# Nanobody mutations at the surface of the ribonuclease VapC

The target is VapC, a bacterial ribonuclease of the kind found in toxin–antitoxin systems.

Target sequence: MIYYLDSSALVKRYAAESGSDRVMALVEGDQKIAVSWLAVPETLSAVARRAKGGAISTADLASIRGQLNRDMQRFMLVDVCGAPVYGIETLIARHALRGADSIHLSTALWLRKATKSTVVLVASDNELLAAARVERLKTLNPSEERKGFEALPG

Starting nanobody (VHH): QVQLVESGGGLVQAGGSLRLSCAASGANLDGIEMTWFRQAPGKEREFVAAVDEDGSYTTYLPSVKGRFTISRDNAKNTVYLQMSSLKPEDTAVYYCGGPIEDPSEPYQIHFYWGQGTQVTVSS

Structure prediction before any mutation:
Amino acid sequence: MIYYLDSSALVKRYAAESGSDRVMALVEGDQKIAVSWLAVPETLSAVARRAKGGAISTADLASIRGQLNRDMQRFMLVDVCGAPVYGIETLIARHALRGADSIHLSTALWLRKATKSTVVLVASDNELLAAARVERLKTLNPSEERKGFEALPG
Amino acid sequence: QVQLVESGGGLVQAGGSLRLSCAASGANLDGIEMTWFRQAPGKEREFVAAVDEDGSYTTYLPSVKGRFTISRDNAKNTVYLQMSSLKPEDTAVYYCGGPIEDPSEPYQIHFYWGQGTQVTVSS
């Protein structure tokens, strides 16, 4: 099983926010993690904006860059060109997706085909998640959690 | 309905030991990586330990490595956390959880969490 993280999910690894503990559980476990090369500049941009706003110190920014570099050496890092994006026109026509979301979905679908593995799309955008389920990808929203204890009376 | 029930918490003196259990029903934990987290008062929920789908690989928070052991018994649908050499800073509510697919919602994996069990380590 491969967990494909979109940029919003990957950011939770490096910047503390809702769902970071769930992303940490995936990344620190023995799970196979995949990301698009698109996620690298998007993550760096998100972290840089927080640092400019004063939410991240210069020392923390340097530490985050170091961790991102180590993770990219370990993760399955998929190119944004060639086979991973060939089907993107069809996906945009079928699903009203923004450009970046279409790259993430196309890349995850290509990864499933190329590896013959179960791929779980990890993302917080409900439209992207709904499109992924139509394409028969499994989905995980790290911004959500469920109680396994108050289901009664359910 | 997915249920996760943590147990085995309590009050223990520093240097003591506890064994936590997480029993699942409404889903089979076989094939699912399971995680223990903890939350101390006024702090964020933090990763403690994870065990892979068959128990072959384990990962630990550095501060608990060598003191805590995570394990699983898939026949009992249960995950364990053996805690030894406990310190006051280990005081927290301990939760088990993981990415579980509810059969009634195909293709949707959700993070499920139990209610937690309190661990209190006195000096």

The site includes a helical patch spanning target residues D21 to G29, the loop residues D30 and Q31, the strand K138–L140, and a C-terminal loop containing E145, R146 and G148. Numbering runs sequentially along each chain and follows no antibody scheme.

All structures and outcomes here are computed, and none has been measured experimentally. Each candidate adds one nanobody mutation to the incumbent, the best design so far, and is compared with it.

## 1. Y107T

Y107T, in CDR3, is predicted to be tolerated, and the starting design stays. The tyrosine packs against target R133, R136 and K138 and hydrogen-bonds to R136. Threonine keeps only the K138 packing and a backbone hydrogen bond with target T139, suggesting that the ring adds little.

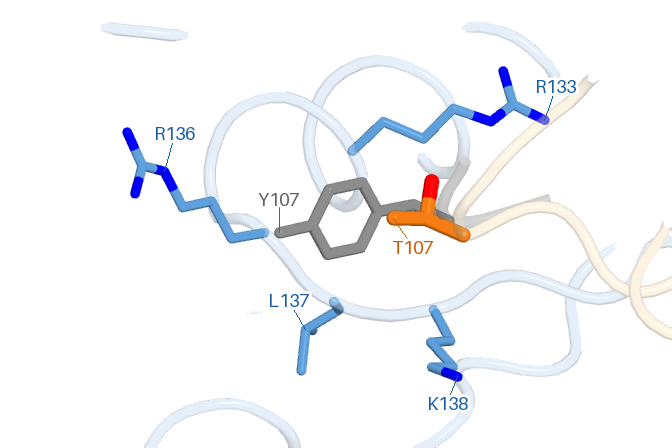
Y107T near target R133, R136, L137 and K138, with the old side chain in gray, the new one in orange and target residues in blue. The close-ups each come from a single predicted structure, whose polar contacts are dashed; a bond that most other predictions lack is treated as absent in the text.

## 2. Y112R

Y112R, also in CDR3, is predicted to destabilize the complex severely and is discarded. The tyrosine rests against target R146, whereas arginine brings a second positive charge close to it. Repulsion and lost packing are likely causes, and the backbone hydrogen bond between nanobody L4 and target G148 also disappears.

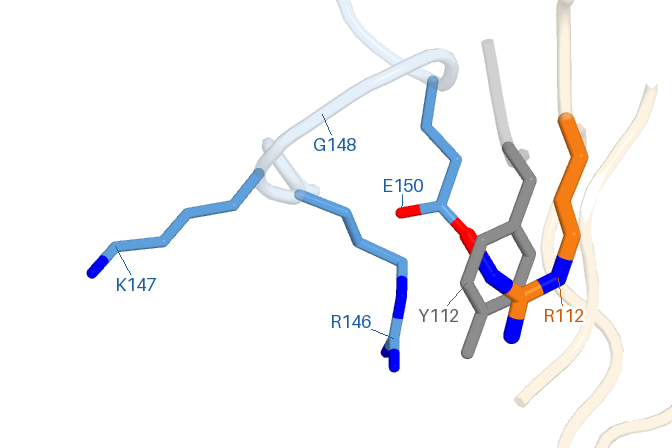
Y112R beside target R146, K147, G148 and E150.

## 3. I109L

The CDR3 mutation I109L comes out level in the prediction and is not adopted. Leucine, like isoleucine, packs against target V120, K138 and L140 and pairs its backbone with T139. This largely nonpolar patch appears to accept either branching pattern.

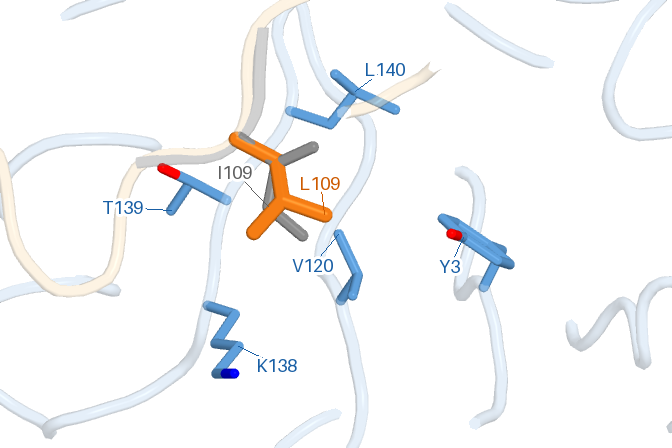
I109L among target Y3, V120, K138, T139 and L140.

## 4. E101W

E101W in CDR3 is computed to be unfavorable, so the glutamate stays. It lies against target K138 and forms a salt bridge with it, while tryptophan finds no lasting contact. The loss of that charge pair probably explains the setback.

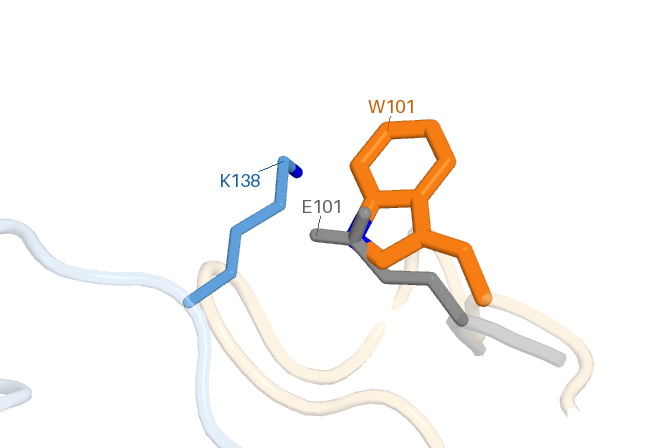
E101W next to target K138.

## 5. Y107F

Y107F makes no appreciable difference to the prediction, and the incumbent stands. Removing the hydroxyl from this CDR3 residue costs the hydrogen bond to target R136, and contact with R133 goes too. Packing on R136 and K138 and the bonds to T139 persist, and seem sufficient.

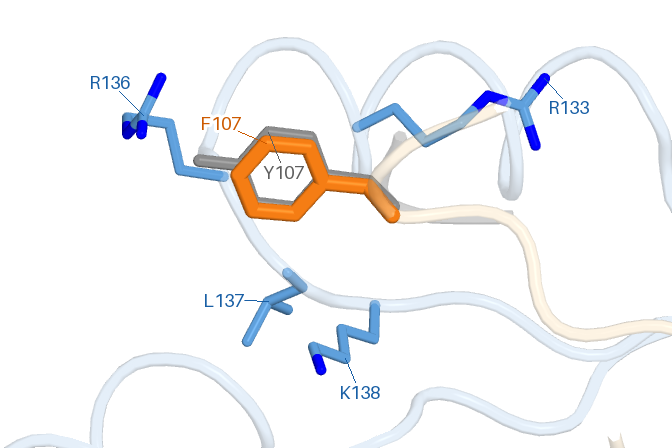
Y107F near target R133, R136, L137 and K138.

## 6. E105P

With E105P in CDR3, the candidate comes out behind in the prediction and is dropped. Proline cannot replace the glutamate's salt bridge to target R146. Nanobody D102 takes over that pairing, but E101 and Y107 lose packing, so the rigid proline may also disturb the loop.

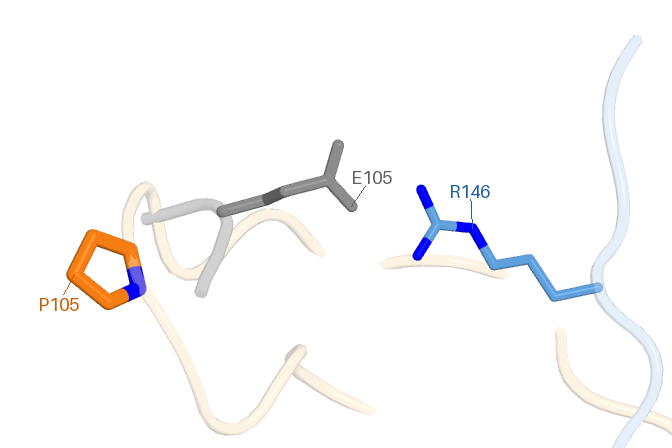
E105P next to target R146.

## 7. D52N

D52N, in CDR2, is predicted to stabilize the complex, and this candidate becomes the incumbent. The aspartate sits close to target D30, negative against negative. Asparagine is similar in size but neutral, and it touches D30 and hydrogen-bonds to it. The gain plausibly comes from exchanging a repulsion for a compatible polar contact.

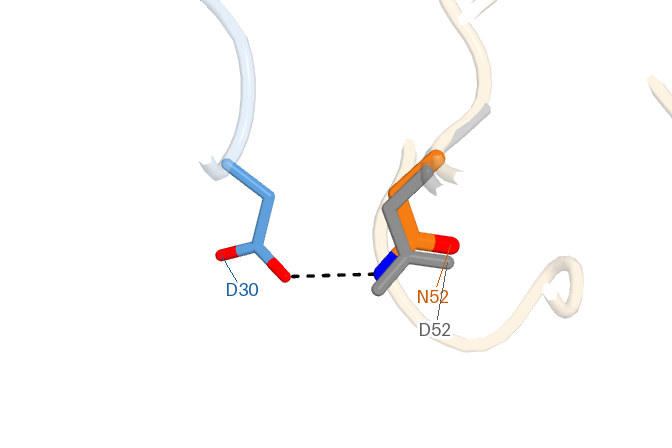
D52N next to target D30.

## 8. S104D

S104D is computed to be neutral and is not carried forward. Neither serine nor aspartate at this CDR3 position holds a persistent contact with the target, so the added charge has no evident partner.

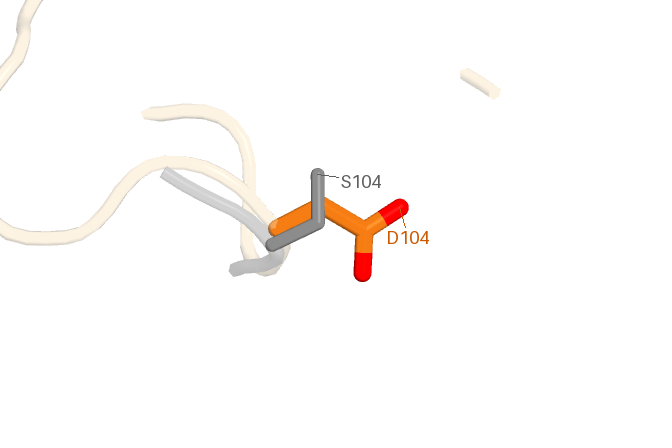
S104D, with no target residue near enough to be drawn.

## 9. Y57H

In CDR2, Y57H is predicted to be tolerated but does not displace the incumbent. Tyrosine lies against target G29 and D30. The smaller histidine gives up G29, keeps D30 and adds a hydrogen bond to it, an apparently even trade.

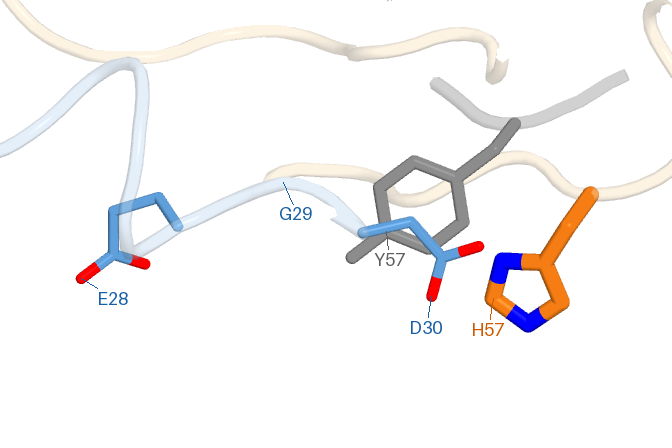
Y57H near target E28, G29 and D30.

## 10. Y112G

Y112G is predicted to be highly damaging and is rejected. Without a side chain, this CDR3 position only grazes target R146. Since glycine introduces no charge, the result suggests that the tyrosine's packing matters in itself, although extra backbone flexibility may contribute.

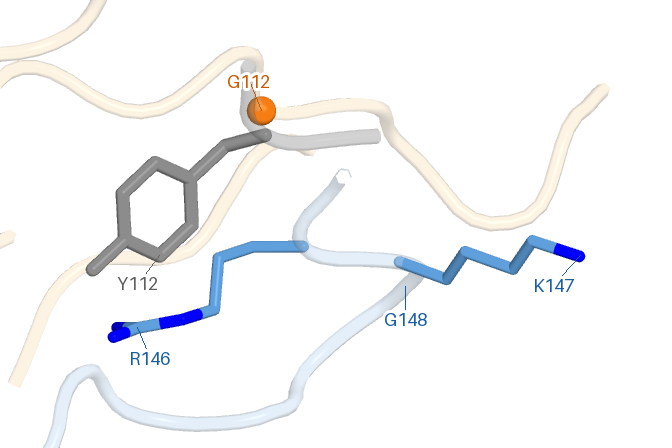
Y112G beside target R146, K147 and G148.

## 11. Y107M

The prediction is essentially unchanged by Y107M, so tyrosine remains in this CDR3 position. Methionine loses the hydrogen bond to target R136 but lies along R136, L137 and K138. Every residue tried here touches K138 and pairs its backbone with T139, which may be why such different side chains fare alike.

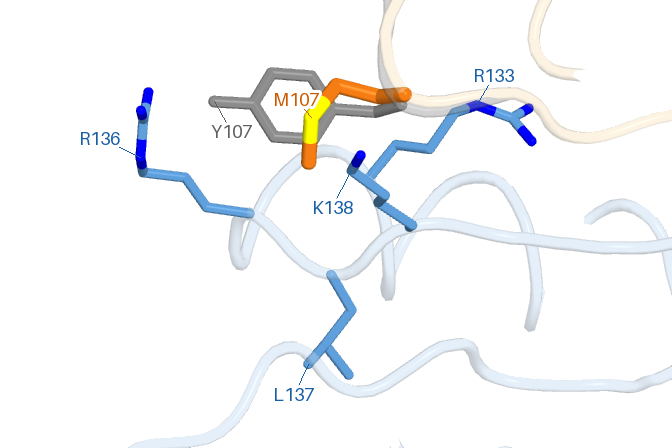
Y107M near target R133, R136, L137 and K138.

## 12. Y112R

Y112R, now made in the D52N background, is computed to be unfavorable and is set aside, though the penalty is smaller than before. This time the CDR3 arginine packs against target R146, as the tyrosine does, which may soften the loss. The two positive charges nevertheless remain close.

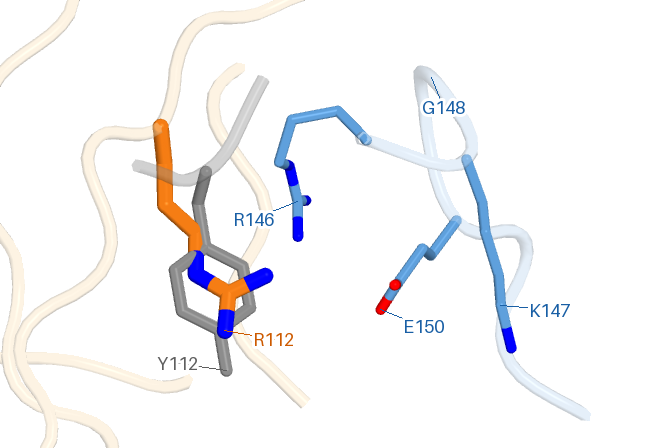
Y112R near target R146, K147, G148 and E150.

## 13. H110E

H110E in CDR3 comes out even with the incumbent in the prediction and is not kept. Histidine packs on target R146 and hydrogen-bonds to it, while glutamate keeps the packing and forms a salt bridge. R146 already pairs with nanobody E105 in the incumbent, so another acid may have little to add.

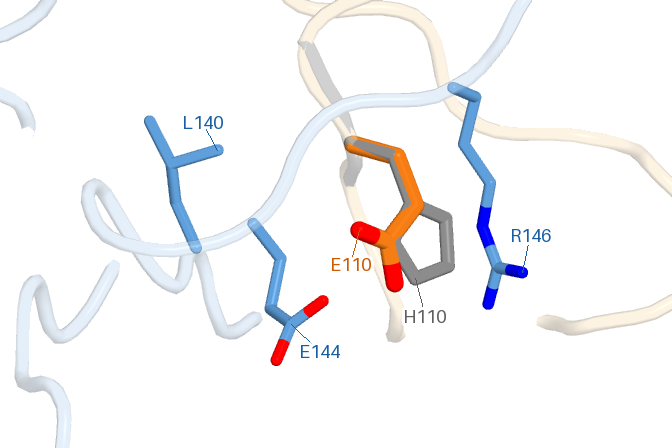
H110E near target L140, E144 and R146.

## 14. E33A

The CDR1 mutation E33A is predicted to be advantageous and joins D52N in the new incumbent. Glutamate hydrogen-bonds to target Q31 and to the backbone of D30 and Q31, but it also places a negative charge near D30. Alanine sheds both the bonds and the charge while still touching G29 and Q31. Nanobody A50 and T59 also gain contacts with target E28. Relief of repulsion, perhaps with a closer fit nearby, seems to outweigh the lost hydrogen bonds.

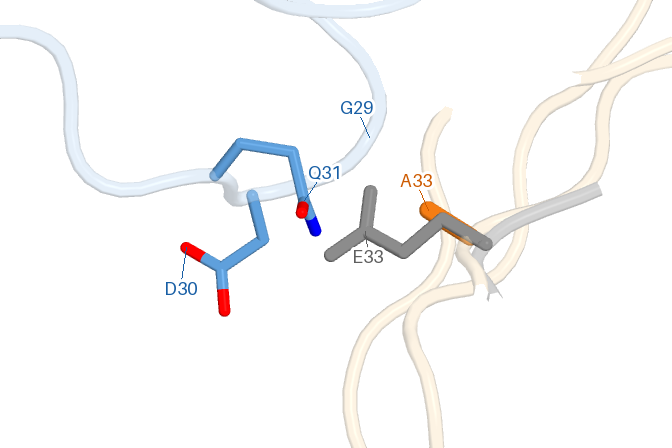
E33A beside target G29, D30 and Q31.

## 15. Y57K

Y57K is computed to be neither favorable nor unfavorable, and the incumbent holds. Lysine preserves this CDR2 position's packing on target D30 and adds a salt bridge. The contacts do not explain why that brings no gain.

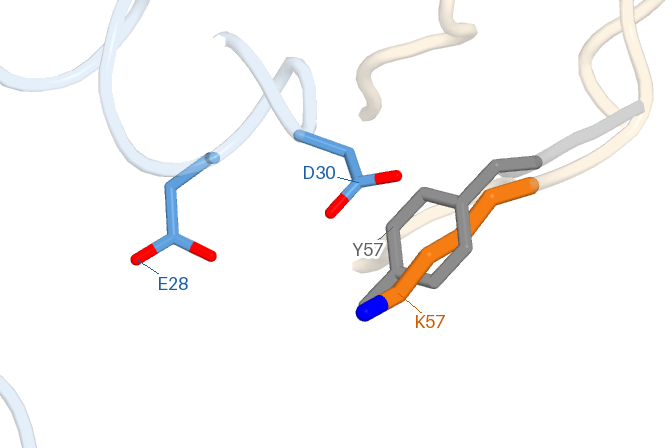
Y57K near target E28 and D30.

## 16. F111Y

F111Y, in CDR3, is predicted to destabilize the complex and is not retained. Phenylalanine sits among target R22, A25, L26 and L140. Tyrosine keeps R22, A25 and the backbone bond with R146, but loses both leucines. Its hydroxyl probably fits poorly in this nonpolar recess and shifts the ring.

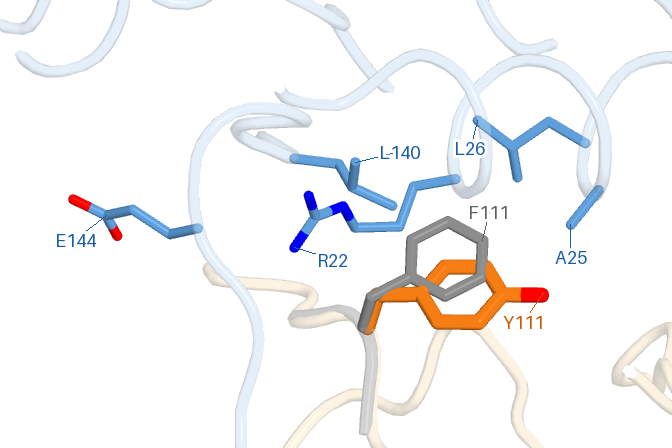
F111Y among target R22, A25, L26, L140 and E144.

## 17. Y112F

Y112F is predicted to be tolerated, with no gain that would replace the incumbent. Phenylalanine lies against target R146 just as tyrosine does. Together with the arginine and glycine results, this points to the ring as the useful feature at this CDR3 position, possibly through a cation–π interaction.

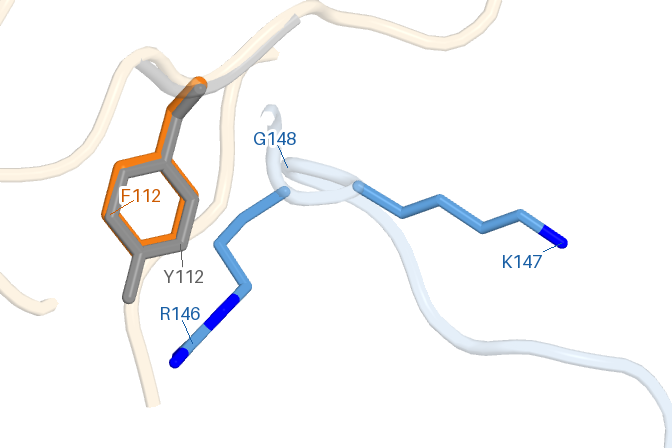
Y112F beside target R146, K147 and G148.

## 18. Y57P

Y57P comes out behind in the prediction and is discarded. Unlike tyrosine, histidine and lysine, proline makes no sustained contact with target D30. The hydrogen bond from nanobody E53 to target Q31 is also lost, hinting that proline distorts CDR2.

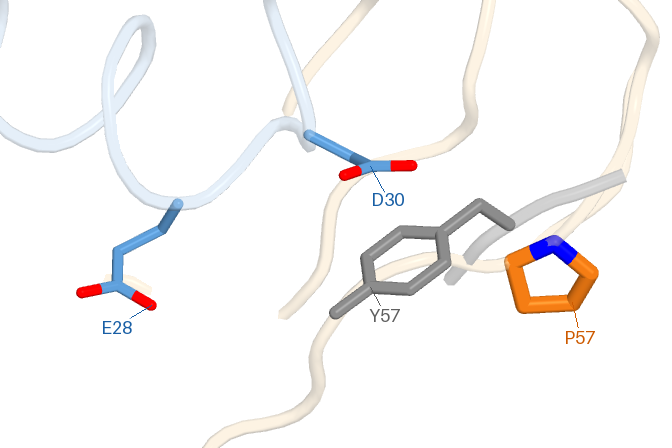
Y57P near target E28 and D30.

## The best design

The best design carries E33A and D52N. It comes out far ahead of the starting nanobody in the prediction, and its interface is modelled with confidence. N52 no longer shows a steady contact with target D30 in this model, so its lasting benefit may lie mainly in the removed charge.

Final sequence: QVQLVESGGGLVQAGGSLRLSCAASGANLDGIAMTWFRQAPGKEREFVAAVNEDGSYTTYLPSVKGRFTISRDNAKNTVYLQMSSLKPEDTAVYYCGGPIEDPSEPYQIHFYWGQGTQVTVSS

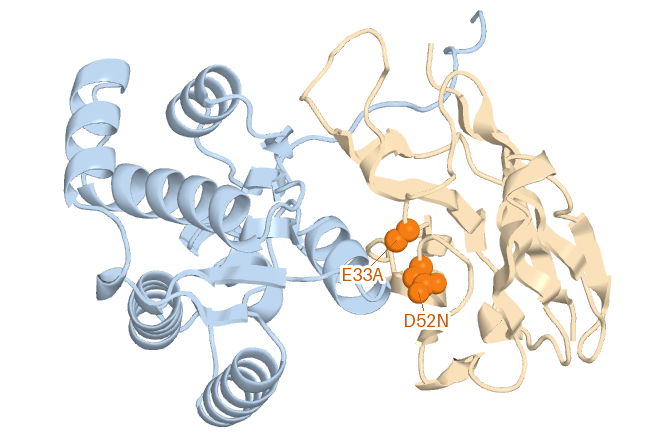
The final complex, with the target in pale blue, the nanobody in pale orange and the side chains that differ from the start as orange spheres.

## What this target wants from a binder

The predictions favor an interface built around CDR3 and the framework just after it. Nanobody positions 107 and 109 form backbone hydrogen bonds with target T139, while 111 and 113 do so with the C-terminal loop. Position 111 does better with phenylalanine than tyrosine against target L26 and L140. Position 112 calls for an aromatic ring against target R146, and position 109 accepts isoleucine or leucine. Position 107 is permissive.

Charge preferences are local. The predictions favor keeping nanobody E101 and E105 opposite target K138 and R146, but prefer neutral residues to acids near target D30, namely alanine at 33 and asparagine at 52. Position 57 accepts varied side chains that reach D30. New salt bridges from 57 or 110 bring no computed gain.

The changes to avoid, according to the predictions, are arginine or glycine at 112, a ring hydroxyl at 111, tryptophan at 101, and proline at 57 or 105.